Nanobody variants against a NIPSNAP domain protein

Our target was a NIPSNAP domain-containing protein from Micrococcales, possibly just one domain of it. Here is its sequence: MIVEMTRFRVRPGAEERAAEWMNFLRSNPEAFRETLEPEQMYVETIFSEVLDSVMYLYWYSVQGEGRRSVLESEHWLDAKHLEFWRECIDPEFPPQELTPQVHMAPERVEAAMRPRG

The binding site spanned strands, helices and loops, with a patch of aromatic and aliphatic side chains bordered by many acidic ones.

The starting binder was a nanobody of 124 residues: QVQLVESGGGLVQAGGSLRLSCAASGFTEIIYYMAWFRRAPGKEREFVAAIKWSSGRTFYTDSVKGRFTISRDHAKNTVSLQMNSLRPEDTAVYYCAASLSILRRFTESYFDYWGQGTRVTVSA

Residues are numbered sequentially along each chain, not by an antibody scheme. All structures and changes in binding were computed, not measured. Each mutant was built on, and compared with, the best design so far, which I will call the baseline.

1. We begin with Phe106Met + Asp112Arg, both in the binder's CDR3 loop. Phe106 lay against target Leu71 and shared a backbone hydrogen bond with it, while Asp112 formed a salt bridge with target Arg86. Predicted binding was far weaker, and the mutant could not be placed reliably on the target. Putting a positive charge opposite Arg86 may have hurt, as may losing the ring, but their effects could not be separated.

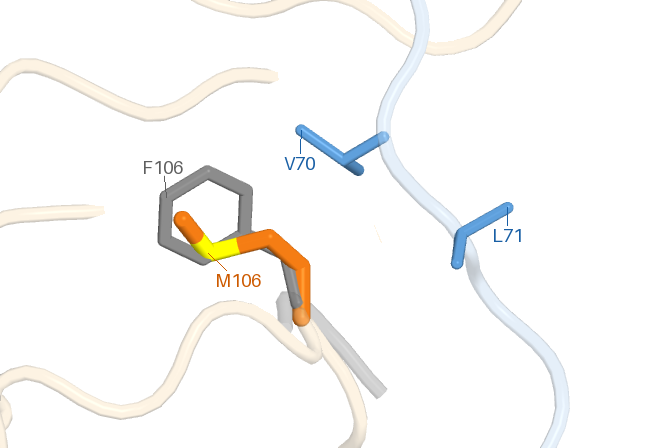
Phe106Met is shown by target Val70 and Leu71, with the old side chain gray, the new one orange and target residues blue. The close-ups each come from a single predicted structure, whose polar contacts are dashed; the text follows the consensus of the predictions, so the two can differ.

2. Ile102Leu changed a CDR3 residue that nestled against target Phe8, Trp59 and Trp85, where strands meet a helix. The mutant was predicted to bind more weakly. Leucine reached the same three rings, although contacts shifted elsewhere and binder Lys52 lost its salt bridge to target Glu97. Since the two side chains are isomers, this patch probably cared about shape as well as hydrophobicity.

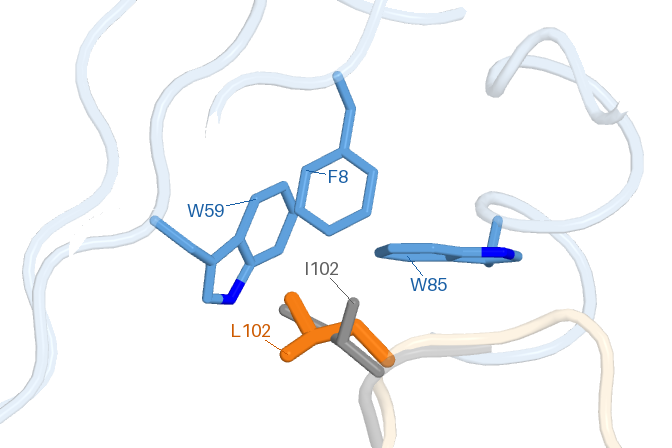
Ile102Leu is shown with target Phe8, Trp59 and Trp85.

3. Ile102Pro replaced the same isoleucine, with its three aromatic partners. Predicted binding was weaker. Proline kept target Phe8 and Trp85 but missed Trp59, and it also restricts the backbone. Taken with leucine, this suggested that isoleucine's particular reach and branching suited the patch.

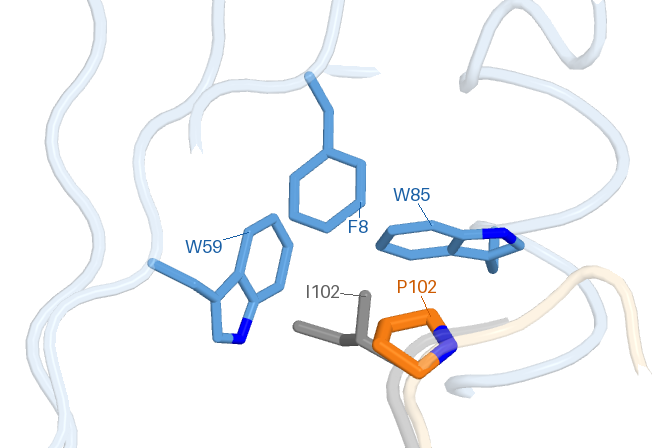
Ile102Pro appears beside target Phe8, Trp59 and Trp85.

4. Next came Thr107Val + Ser109Glu in CDR3. Both original residues hydrogen-bonded to target Glu74; Thr107 also lay along target residues 72 to 74, and the Ser109 backbone bonded to target Arg86. Predicted binding was about the same, so the baseline stayed. Those hydrogen bonds disappeared, Val107 still touched Ser73 and Glu74, and Glu109 sat near the like charge of Glu74. New contacts elsewhere, including a salt bridge from binder Arg104 to target Glu44, may have compensated.

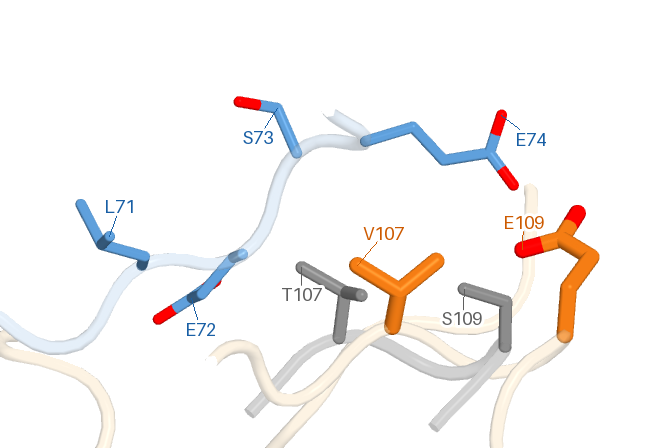
Thr107Val + Ser109Glu is shown along target Leu71, Glu72, Ser73 and Glu74.

5. Tyr110Phe removed a hydroxyl from CDR3. The tyrosine rested on Asp78 and Leu82 in a target helix and hydrogen-bonded to the backbone of Asp78 and Ala79. This mutant was predicted to bind more tightly and became the baseline. Phenylalanine kept the packing without those bonds, and binder Arg104 lost a hydrogen bond to target Gln63. The contacts did not explain the gain, though they suggested that the hydroxyl was dispensable.

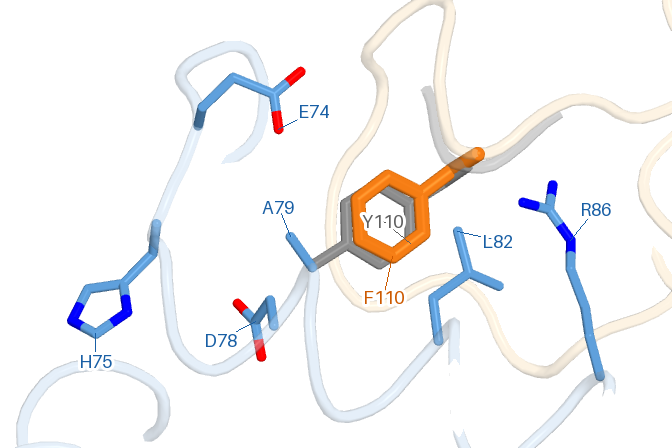
Tyr110Phe is shown among target residues including Asp78, Ala79 and Leu82.

6. Ile30Gly took us to CDR1, where the isoleucine touched Glu92, Pro94 and Pro95 in a target loop and made a backbone hydrogen bond with Pro91. Predicted binding was stronger, and the mutation was carried forward. Glycine only grazed Pro94 and Pro95, but binder Phe27 now met Glu92 and Pro94, and binder Glu29 moved from Pro91 to Pro94. Removing a bulky side chain may have let CDR1 settle more comfortably.

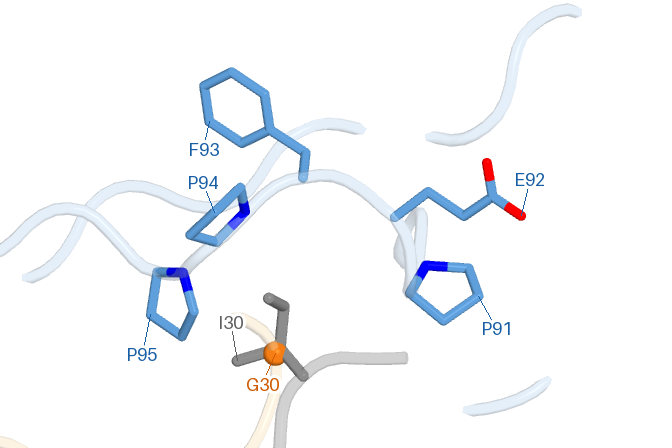
Ile30Gly appears against the target stretch from Pro91 to Pro95.

7. Thr107Val then came on its own. The threonine contacted target Glu72, Ser73 and Glu74, with a hydrogen bond to the last. Predicted binding was essentially unchanged, and the mutation was not kept. Valine, similar in shape but nonpolar, held on to Glu72 and Ser73 only, so that hydrogen bond apparently contributed little overall.

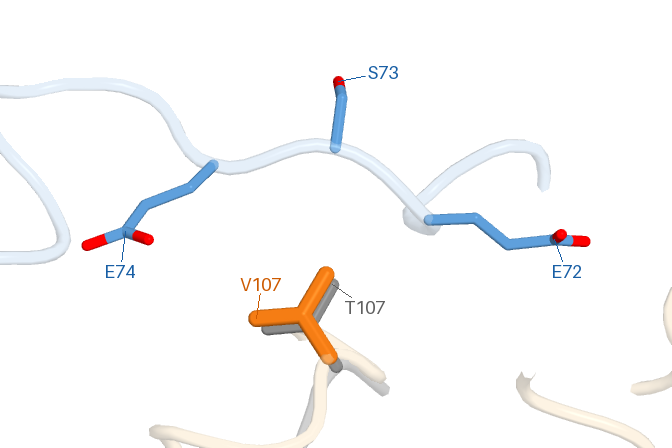
Thr107Val is shown with target Glu72, Ser73 and Glu74.

8. Thr28Val altered a CDR1 residue that had no consistent contact with the target. The mutant was predicted to bind about as tightly as the baseline, which stayed in place. Valine found no lasting partner either, as one might expect for a conservative swap outside the contact surface.

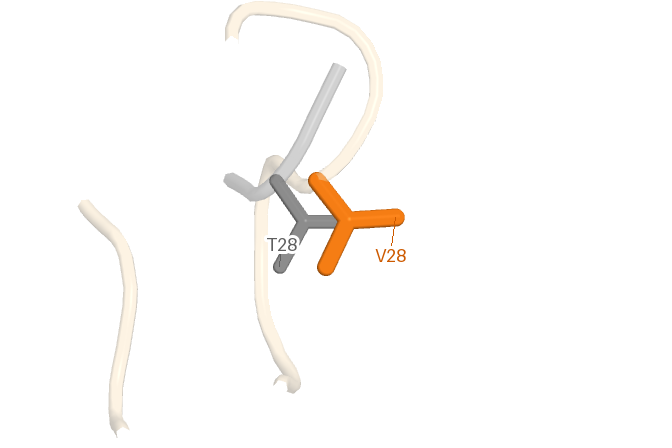
Thr28Val is shown with no target residue near enough to be drawn.

9. Gly30Val put a side chain where glycine had only brushed target Pro94 and Pro95. Predicted binding held level, and glycine remained. Valine packed against both prolines and restored the backbone bond to target Pro91, while binder Phe27 and Glu29 gave up their recently gained contacts. CDR1 seemed to have two comparable arrangements. Why valine matched glycine when isoleucine had not was unclear, though its smaller size may have helped.

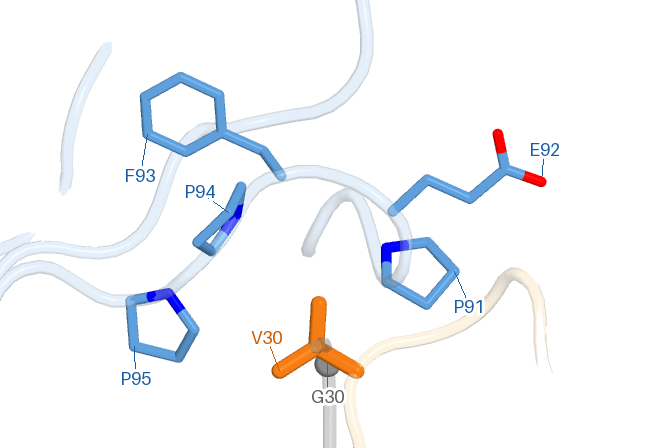
Gly30Val is shown beside target Pro91, Glu92, Phe93, Pro94 and Pro95.

10. Leu100Trp enlarged a CDR3 residue that made only glancing contact with target Trp85 and Pro91. This mutant was predicted to bind more weakly. Tryptophan itself touched more of the target, namely Trp85, Arg86, Ile89 and Pro91, but binder Leu103 came away from target His81 and Leu82, and binder Arg104 changed partners. The large ring probably gained its contacts by displacing the rest of the loop.

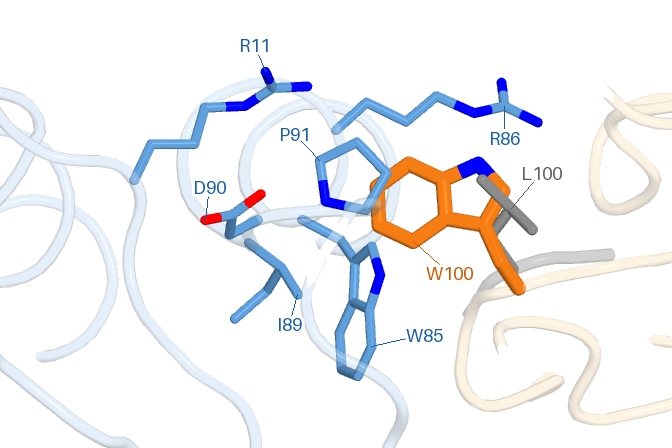
Leu100Trp appears among target residues including Trp85, Arg86, Ile89 and Pro91.

11. Phe27His + Ser109Tyr changed CDR1 and CDR3 together. Phe27 leaned on target Glu92 and Pro94, while Ser109 hydrogen-bonded to target Glu74 and, through its backbone, Arg86. Predicted binding hardly moved, and neither mutation was kept. Histidine gained a hydrogen bond to Glu92 but left Pro94; tyrosine kept the backbone bond and exchanged Glu74 for contact with target Leu82. These trades may simply have evened out.

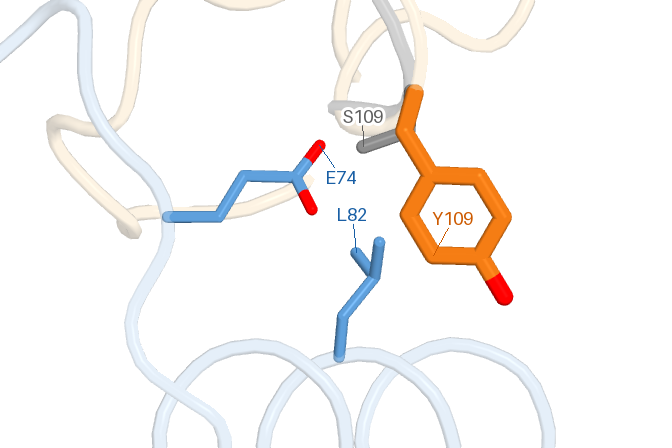
Ser109Tyr is shown with target Glu74 and Leu82.

12. Leu103Phe + Phe106Trp enlarged two CDR3 side chains. Leu103 sat against target His81 and Leu82, and Phe106 had its packing and backbone bond with target Leu71. The pair was predicted to bind more tightly and joined the baseline. Phe103 kept both helix contacts and added target Trp85, while Trp106 shifted to target Val70. Elsewhere, binder Tyr32 gained a hydrogen bond to target Thr6, and binder Arg104 a salt bridge to target Glu39. Fuller coverage of the hydrophobic surface was a plausible cause, but neither mutation could be credited alone.

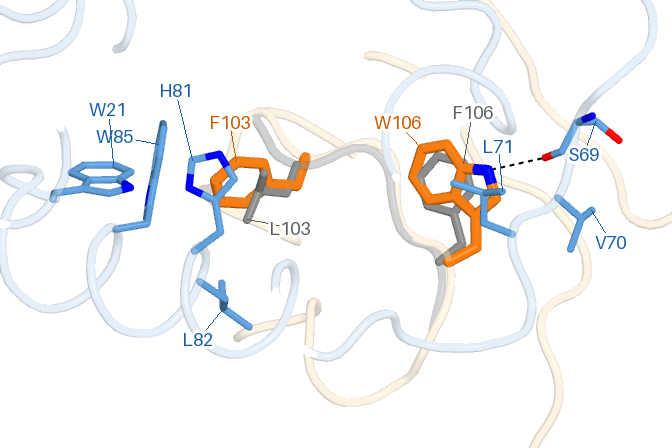
Leu103Phe + Phe106Trp is shown with target residues including Val70, Leu71, His81, Leu82 and Trp85.

13. Arg104Gln removed a positive charge from CDR3. The arginine touched and hydrogen-bonded to target Glu39 and Gln63, and formed that salt bridge with Glu39. Predicted binding was much the same, so arginine stayed. Glutamine retained only the hydrogen bond to Gln63. The salt bridge seemed to be worth little, perhaps because pairing charges also costs them favorable interactions with water.

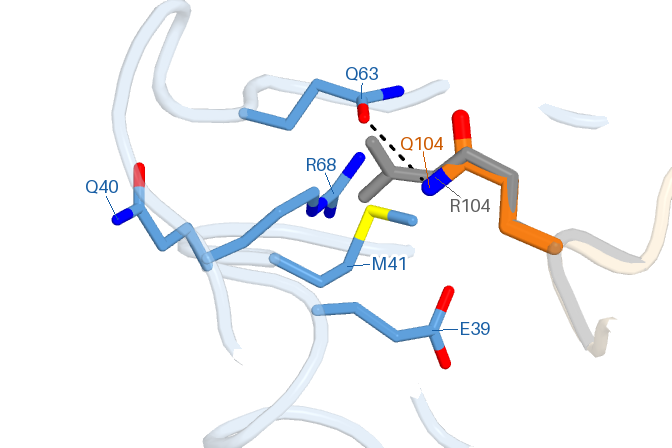
Arg104Gln appears near target Glu39, Gln40, Met41, Gln63 and Arg68.

14. Phe110Met replaced the CDR3 ring that now lay against target Glu74, Asp78 and Leu82. Predicted binding was weaker. Methionine still reached Asp78 and Leu82 but lost Glu74. A flexible chain probably covered this face of the helix less well than a flat, rigid ring.

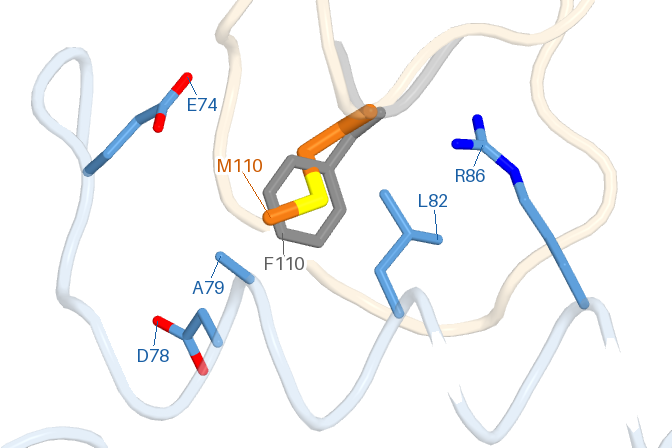
Phe110Met is shown with target Glu74, Asp78, Ala79, Leu82 and Arg86.

15. Phe110Tyr returned the hydroxyl to that ring, which had the same three partners. The mutant was predicted to bind about as tightly, and phenylalanine was retained. Tyrosine touched target Leu82 and bonded to the Asp78 backbone, while binder Thr107 and Ser109 each lost a contact with target Glu74. Phenylalanine's earlier advantage thus seemed to depend on its surroundings, with either ring serving here.

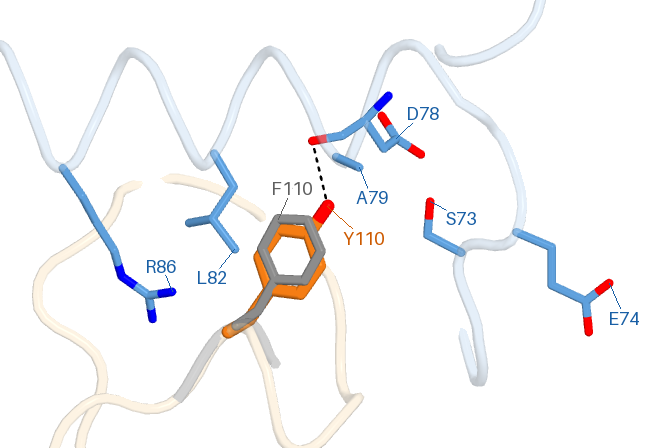
Phe110Tyr is shown among target residues including Glu74, Asp78 and Leu82.

The best design overall was mutant 12, carrying Ile30Gly + Leu103Phe + Phe106Trp + Tyr110Phe. It was predicted to bind far more tightly than the start, with a confidently modelled interface. Here is its sequence: QVQLVESGGGLVQAGGSLRLSCAASGFTEGIYYMAWFRRAPGKEREFVAAIKWSSGRTFYTDSVKGRFTISRDHAKNTVSLQMNSLRPEDTAVYYCAASLSIFRRWTESFFDYWGQGTRVTVSA

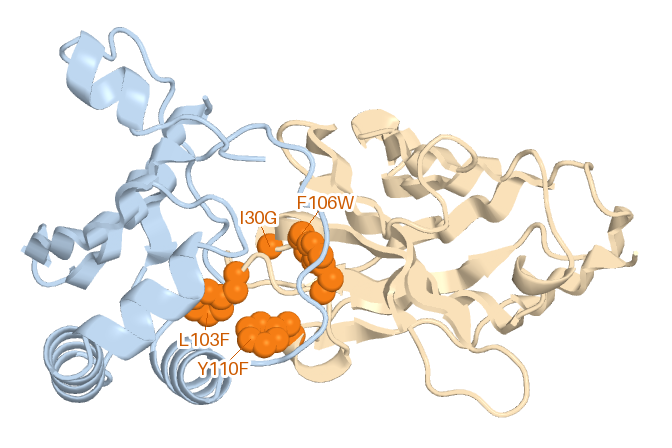
The whole final complex is shown with the target pale blue, the binder pale orange and side chains that differ from the start as orange spheres.

So what did this target want from a binder? The predictions favored a hydrophobic CDR3 of the proper shape: isoleucine at 102 against target Phe8, Trp59 and Trp85, an aromatic ring at 110 against target Leu82, and Phe103 together with Trp106 to cover the helix and target Val70. In CDR1, they favored glycine over isoleucine at 30, with valine matching glycine.

Around that core, the model paired binder Lys52 with target Glu4 and Glu97, binder Arg105 with target Glu39 and Asp78, and binder Asp112 with target Arg86, though none was mutated alone. Binder positions 28, 104 and 107 tolerated the substitutions tried, as did 27 and 109 within double mutants. The predictions argued against leucine or proline at 102, tryptophan at 100, methionine at 110, and methionine at 106 combined with charge reversal at 112.